This site asks an antibody to cover exposed aromatic and aliphatic side chains on β-strands while accommodating charged and polar groups in the adjoining loops. Burying the former is usually favorable, whereas burying the latter costs hydration unless the binder supplies partners.

The target is a DNA-binding response regulator from an unclassified Alcanivorax, possibly a single domain of it: MRCALERVRPEEPQWESVGKLVLCDHSMAAFYQETDLGLTNTEFRLLQVLLEHRGAVLSKPFLYQAVLHRGCGRHDRSLDLHISHVRRKLRDAGAAESAVRTVWGQGYPLITDNL

The starting binder is an antibody Fv: VH: QVQLQQSGADLVRPGASVKLSCTASGFKFDYIYIHWVKQRPEQGLEWIGRIYLSSGEAKYAPKFQDKATLTADTSSNTAYLQLSSLTSEDTAVYYCGRLAPEPSWGQGTTLTVSS VL: DIVMTQSQKLMSTSVGDRVSITCKASQIVGRNVAWYQQKPGQSPKPLIYLAKNRQTGVPDRFTGSGSGTDFTLTINNVQSDDLADYFCLQDQQLPVTFGAGTKLELK

The predicted pose of the binder on its target:
């Protein structure tokens, strides 16, 4: 969780990383092994939330609120589609496809062991 | 802001080898790729290769596969470019740089190969 | 290898003018293009990355645009300090490749 205190722009890092995965807030861009993932803003925020809670299984209701700022509607597959796109873009950049896993009936974690 | 400090100018004889250095410092990192680039006035900029400081894993442009060796010392955040079997064609300014998330370049090292 | 072409090697301008420097990739590079400024005896100075993101400390008069294959660096209100060589590069795929540069000089 980010602190609520004032952020000092010039001297503080504007990105987070784990292994070879880097998320840059300033550009809303994510890189794996310096390959731009080409994430949409929503996909970037999804990956950012997963990274913040890495290893934890995040439920669909939680992710809808944290990323999409709404509840899950009937026949709503938006989150599942965003997860699928993030997986594919990570794989295309050379990361393990299983970095974003599905825990059936529970949700999605980011597993960072092989990043 | 990341700073890249390169070793000083060098004058060497044909047939010798030389090892140029590039030390990274700045904001907190746990992810550093260092690229090496050769610049001659008539040839422009040529990418030599890159190295991941943590593991020493390197990739090379085909033209430099047999000329250059990239190594790293993680404890000092230093990358090295070794050039072998030097000829006058190796006389150039050599830069190290980071390309993502925000680019940063060293000051360059002038190498002169002369009998 | 992806060829980055800067069709103009030399551009003459006056202080206060607006200048556009172009760069064309031989194949799609998405947004993975950067622009650099270089003065004689100095290292390349980053200006723009990911086609349009200004490097920290670079004035607002420098703007980048384009995607895919066609990219432009625009300098508004040219200053005498802007007289330099300008290069593009792509890092969509290895090897990283560079444009040959465009020299901006004062009329």
């Amino acid at each position: 969780m980010r602190c609520a205190l004032e952020r000092v722009r010039p001297e503080e890092p504007q990105w987070e990383s784990v292994g070879k995965l880097v998320l840059c807030d300033h550009s809303m861009a994510a890189f794996y092994q310096e390959t731009d993932l080409g994430l949409t803003n929503t996909e970037f925020r999804l990956l950012q939330v997963l990274l913040e809670h890495r290893g934890a299984v995040l439920s669909k209701p939680f992710l809808y609120q944290a990323v999409l700022h709404r509840g899950c509607g009937r026949h709503d597959r938006s989150l599942d589609l965003h997860i699928s796109h993030v997986r594919r873009k990570l794989r295309d950049a050379g990361a393990a496809e299983s970095a974003v896993r599905t825990v059936w009936g529970q949700g999605y974690p980011l597993i960072t062991d092989n990043l | 802001q990341v700073q890249l400090q390169q070793s000083g100018a060098d004058l060497v004889r044909p047939g010798a080898s030389v090892k140029l250095s590039c030390t990274a410092s700045g904001f907190k990192f746990d992810y550093i790729y260092i690229h090496w680039v050769k610049q001659r006035p008539e040839q422009g900029l040529e990418w030599i290769g890159r190295i991941y400081l943590s593991s020493g894993e390197a990739k090379y442009a085909p033209k430099f596969q047999d000329k250059a060796t990239l190594t790293a010392d993680t404890s000092s955040n230093t990358a090295y470019l070794q050039l072998s079997s030097l000829t006058s064609e190796d006389t150039a300014v050599y830069y190290c740089g980071r390309l993502a998330p925000e680019p940063s370049w060293g000051q360059g090292t002038t190498l002169t190969v002369s009998s | 290898d992806i060829v980055m072409t800067q069709s103009q090697k030399l551009m003459s301008t006056s202080v206060g003018d607006r200048v556009s420097i172009t760069c064309k990739a031989s194949q799609i590079v998405g947004r993975n293009v950067a622009w650099y400024q270089q003065k004689p005896g100095q290292s390349p100075k980053p200006l723009i990355y990911l086609a349009k993101n200004r490097q920290t400390g670079v004035p607002d008069r420098f703007t980048g645009s384009g995607s895919g294959t066609d990219f432009t660096l625009t300098i508004n209100n040219v200053q005498s300090d802007d007289l330099a060589d300008y290069f593009c590069l792509q890092d969509q795929q290895l090897p990283v490749t560079f444009g040959a540069g465009t020299k901006l000089e004062l009329k």

All structures and binding effects here are computed estimates, and none has been measured. Binder residues are labelled HC (heavy chain) or LC (light chain) and numbered sequentially along each chain; unlabelled residues are the target's.

Initially, the HC loops cover the strand residues W15, V22, C24 and F31 and reach the loop residues K20, Q33 and E34. The LC meets H26, F31 and D36. This design is the first lead.

## Candidate 1

The mutation is Y to D at HC position 52, in CDR-H2, where the tyrosine rests against K20. Incorporating it is predicted to leave affinity essentially unaltered, so the current lead stays.

The aspartate finds no stable partner. HC E57 loses its salt bridge to K20, and HC R50 its bonds to Q33 and E34, while HC Y31 now meets Q33 and HC A100 meets E34. This new packing may offset the losses.

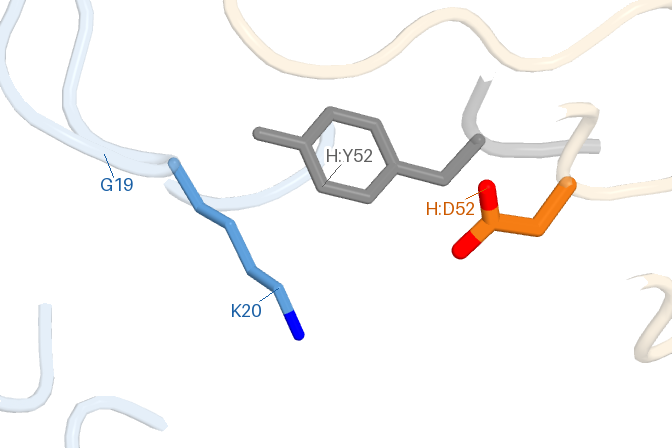
Y to D at HC position 52 near target G19 and K20, with the old side chain gray, the new one orange and target residues blue. In every panel, a dashed line is a polar contact in that particular model; the discussion ignores those that don't recur across predictions.

## Candidate 2

L to R at HC position 99 replaces a CDR-H3 leucine that only grazes E34. The predicted outcome is a gain in binding, and this becomes the current lead.

The arginine lies against F31 and E34 and hydrogen-bonds to the E34 backbone. LC N53 gains contact with S27, although the HC R50 salt bridge and some CDR-H3 packing on W15 and F31 disappear. A long side chain with a hydrogen-bonding tip probably suits this boundary between aromatic and acidic surface.

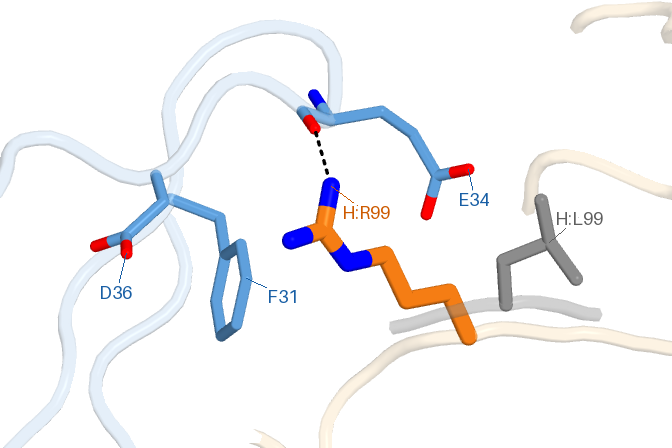
L to R at HC position 99, with target F31, E34 and D36.

## Candidate 3

This candidate combines Y to F at HC position 31, A to Q at HC position 100, E to Q at HC position 102 and L to F at LC position 94. The old HC residues touch S17 and V22, F31, and P13, respectively; the leucine has no lasting contact. In the model, the set seems to help binding, and all four mutations carry forward.

HC Q100 spans V22 and F31, HC Q102 stays on P13, HC F31 skims G19 and LC F94 skims E34. Both HC R50 and HC R99 now form salt bridges with E34, though HC R99 leaves F31 and HC P101 leaves C24. Better charge pairing may contribute, but no mutation can be credited individually.

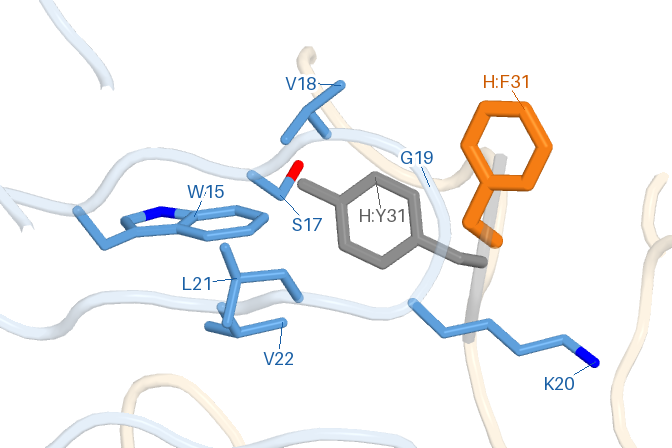
Y to F at HC position 31, with the target stretch from W15 and S17 to V22.

## Candidate 4

Four HC mutations are combined: F to Y at position 31, R to I at 99, Q to I at 100 and P to A at 103. Beforehand, HC F31 brushes G19, HC R99 bonds to E34, HC Q100 covers V22 and F31, and HC P103 has no steady partner. Applied together, they yield a binder predicted to match the current lead, which is retained.

HC I99 and HC A103 make no stable contact, and contacts with P13 and S27 lapse. HC Y31 packs against K20 and V22, and HC I100 against F31 and E34. This packing may compensate for the arginine, which appears dispensable in this combination.

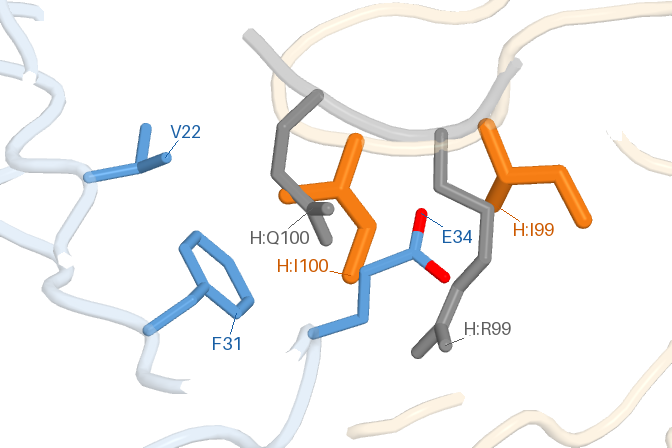
R to I at HC position 99 and Q to I at HC position 100, with target V22, F31 and E34.

## Candidate 5

Q to D at LC position 55 changes a CDR-L2 residue with no persistent target contact. Incorporating it is not expected to alter affinity, and it is not kept.

The aspartate is likewise unengaged, which probably explains the tolerance. LC Y49 gains a hydrogen bond to S27, and HC Q102 leaves P13.

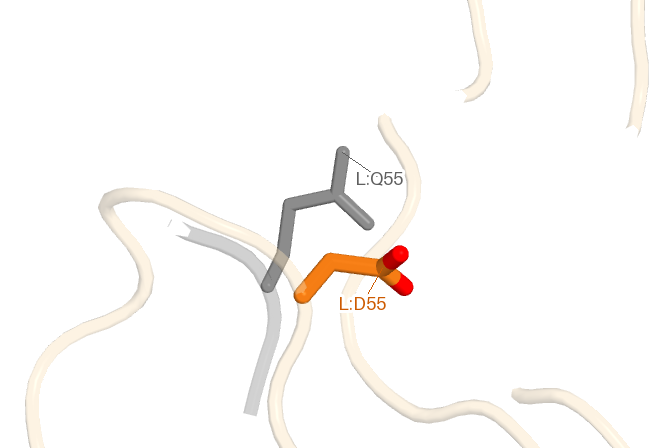
Q to D at LC position 55, with no target residue near enough to draw.

## Candidate 6

Y to R at HC position 33 replaces a CDR-H1 ring lying against Q33 and E34. The predicted outcome is a large loss of binding, and the current lead stands.

No reliable binding geometry emerges. The flat ring probably supports this target loop in a way that a flexible cation cannot, particularly with HC R50 and HC R99 already nearby.

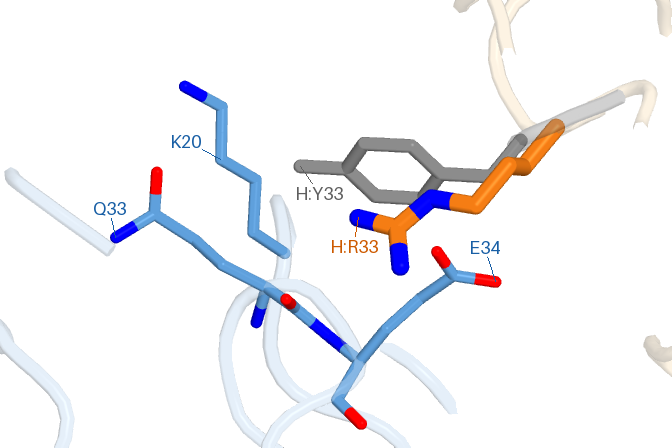
Y to R at HC position 33, superimposed on the current lead, with target K20, Q33 and E34.

## Candidate 7

H to K at HC position 35 accompanies Q to Y at HC position 102. The histidine packs against and hydrogen-bonds to E34, while the glutamine touches P13. The pair seems to hurt modelled binding severely and is discarded.

The binder cannot be placed with confidence. Lysine may fit poorly where the compact histidine meets E34, but the bulkier tyrosine could also be responsible.

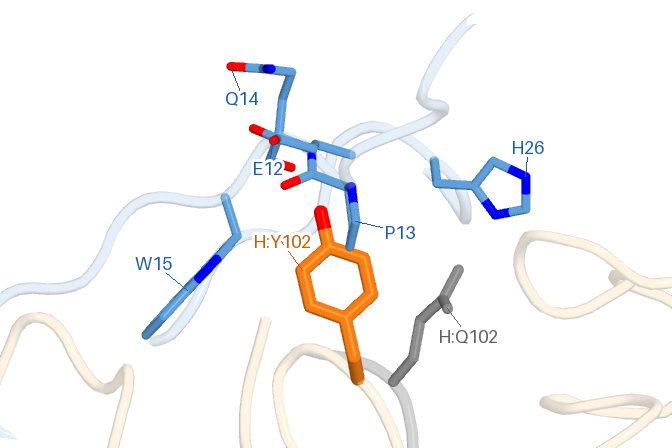
Q to Y at HC position 102, superimposed on the current lead, with target E12 to W15 and H26.

## Candidate 8

H to Q at HC position 35 is paired with Y to G at LC position 49. The former residue bonds to E34, and the latter, a framework tyrosine, to H26. Applied to the current lead, these yield a far looser predicted binder and are dropped.

Again the complex has no dependable arrangement. A second unfavorable replacement suggests that the histidine's shape matters, although removing the tyrosine side chain could itself suffice.

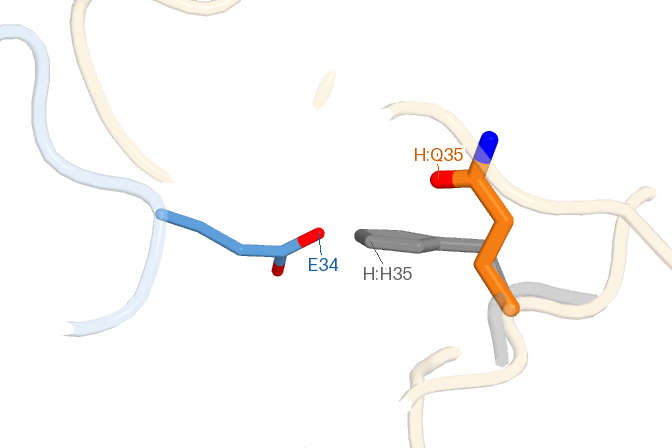
H to Q at HC position 35, superimposed on the current lead, with target E34.

## Candidate 9

The mutations are F to D at HC position 31 and E to D at HC position 57, whose old side chains lightly touch G19 and K20, respectively. Incorporating them should, by prediction, leave affinity about level, so the current lead remains.

HC D31 still skims G19, the shorter HC D57 falls away from K20, and contacts with P13 and S27 fade. Both positions appear peripheral enough to tolerate change.

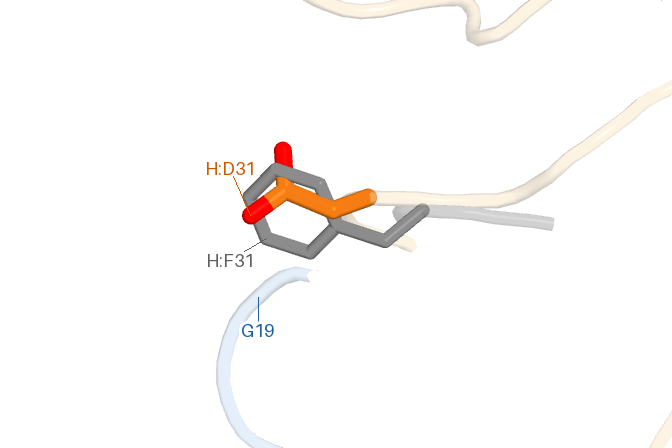
F to D at HC position 31, with target G19.

## Candidate 10

Y to R at HC position 33 returns with R to Q at HC position 50. The tyrosine packs against Q33 and E34; the arginine bonds to the Q33 backbone and pairs with the E34 carboxylate. The computed outcome is a large loss of binding, and neither is kept.

No credible complex forms. Removing a neighboring positive charge does not rescue HC R33, which points toward loss of the ring rather than charge crowding alone.

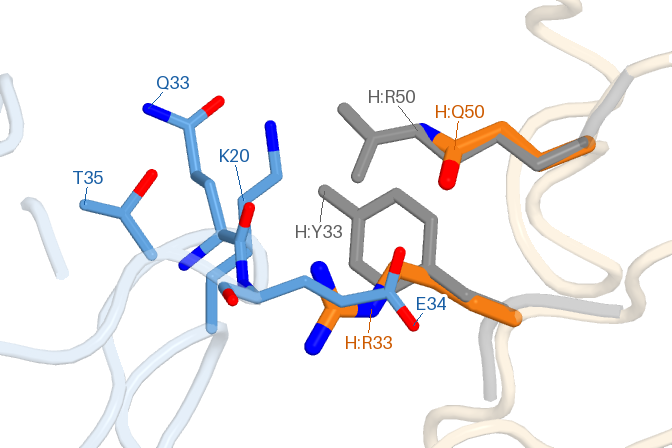
Y to R at HC position 33 and R to Q at HC position 50, superimposed on the current lead, with target K20 and Q33 to T35.

## Candidate 11

D to T at LC position 91 and V to Y at LC position 96 change CDR-L3 residues that lack steady target contacts. In the model, the pair seems to help binding, and it enters the current lead.

LC Y96 just reaches E34, while LC T91 remains unengaged. LC Y49 hydrogen-bonds to S27, LC L50 gains D36, and HC Q102 leaves P13. Filling space and removing a negative charge near an acidic loop are plausible explanations, but their effects are not separated.

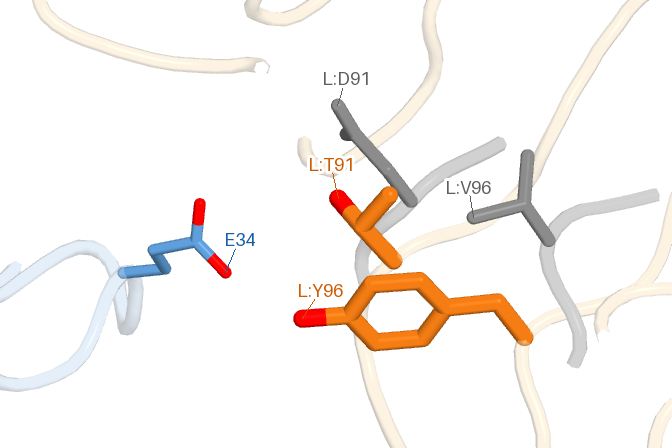
D to T at LC position 91 and V to Y at LC position 96, with target E34.

## Candidate 12

F to Y at HC position 29 and D to N at HC position 30 alter CDR-H1 residues that now hold no regular target contact. Together they yield a binder predicted to equal the current lead and are not adopted.

Neither new side chain engages the target, consistent with conservative changes outside the interface.

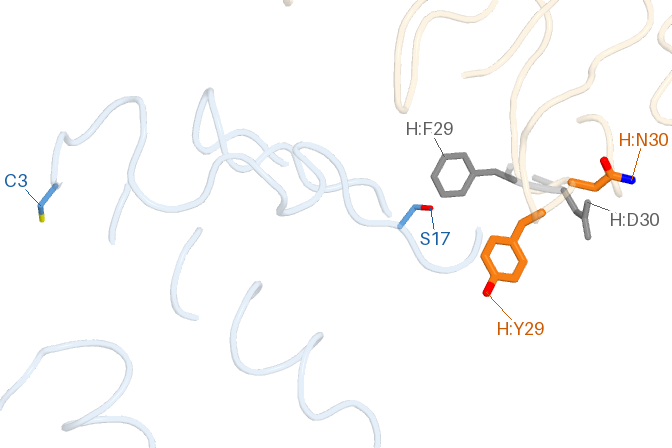
F to Y at HC position 29 and D to N at HC position 30, with target C3 and S17.

## Candidate 13

This candidate combines Y to I at HC position 33, H to T at HC position 35, L to N at LC position 50 and Y to F at LC position 96. HC Y33, HC H35 and LC Y96 all meet E34, while LC L50 covers F31 and D36. Incorporating the set is predicted to reduce affinity sharply, and the current lead is unchanged.

The binder moves to another surface. LC N50 bonds to R54 and the E52 backbone, LC F96 meets D113, HC I33 grazes I111 and HC T35 has no partner. Dismantling the surroundings of E34 probably helps displace it.

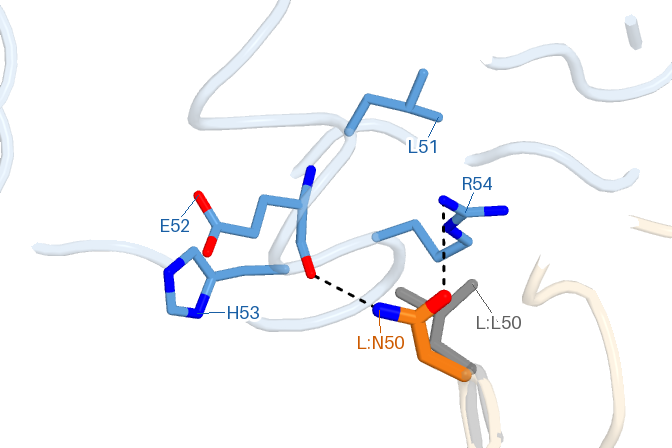
L to N at LC position 50, with the two binders superimposed, beside target L51 to R54.

## Candidate 14

The mutations are K to E at HC position 28, R to N at HC position 50, R to H at HC position 99 and Y to R at LC position 96. The lysine is unengaged, HC R50 bonds to Q33 and E34, and the other two touch E34. The predicted outcome is a loss of binding, so none is retained.

HC N50 hydrogen-bonds to E34, LC R96 bonds to its backbone, HC H99 brushes it and HC E28 stays free. LC N32 reaches D36, but LC L50 leaves it and LC Y49 leaves S27. The new hydrogen bonds may not make up for the lost salt bridge and LC packing.

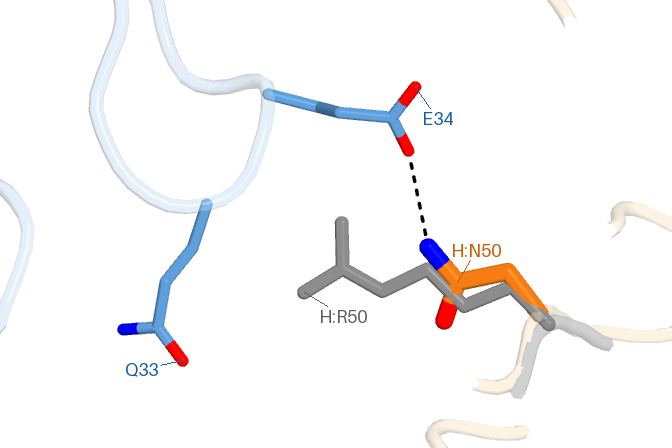
R to N at HC position 50, with target Q33 and E34.

## Candidate 15

F to Y at HC position 29 is now tested alone, replacing a ring with no steady contact. It seems neutral for modelled binding and is not carried forward.

The tyrosine brushes W15, and HC R99 regains its hydrogen bond to the E34 backbone. These additions are apparently too marginal to matter.

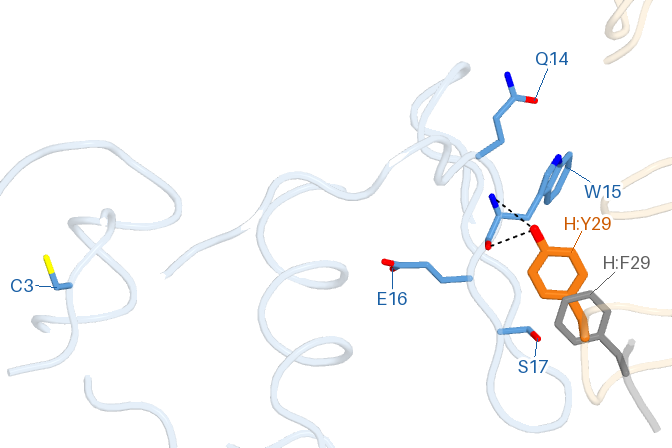
F to Y at HC position 29, with target C3 and Q14 to S17.

## Final design and site requirements

The best design is candidate 11, which also carries the mutations of candidates 2 and 3: VH: QVQLQQSGADLVRPGASVKLSCTASGFKFDFIYIHWVKQRPEQGLEWIGRIYLSSGEAKYAPKFQDKATLTADTSSNTAYLQLSSLTSEDTAVYYCGRRQPQPSWGQGTTLTVSS VL: DIVMTQSQKLMSTSVGDRVSITCKASQIVGRNVAWYQQKPGQSPKPLIYLAKNRQTGVPDRFTGSGSGTDFTLTINNVQSDDLADYFCLQTQQFPYTFGAGTKLELK

Its predicted binding is far better than that of the starting design, with moderate confidence in the interface.

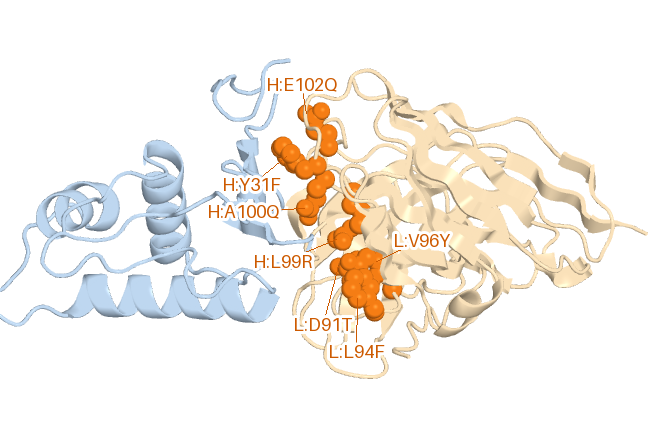
The final complex, with the target pale blue, the binder pale orange and side chains differing from the start as orange spheres.

The predictions favor enclosing the Q33–E34 loop with an aromatic ring at HC position 33, a compact hydrogen-bonding histidine at HC position 35 and a salt-bridging arginine at HC position 50. Only position 33 is tested alone among these. Arginine also improves on leucine at HC position 99, though it is not indispensable, and threonine and tyrosine are favored as a pair at LC positions 91 and 96.

Around this center, the preferred design covers F31 with HC Q100 and LC L50, and W15 with HC P101. LC Y49 hydrogen-bonds to S27, and LC R31 pairs with D36. HC positions 29 to 31, 52 and 57 and LC position 55 tolerate the changes tried without benefit. The predictions argue against replacing HC Y33 or HC H35, even with a positive charge that seems complementary to E34, and against stripping several of that glutamate's partners at once.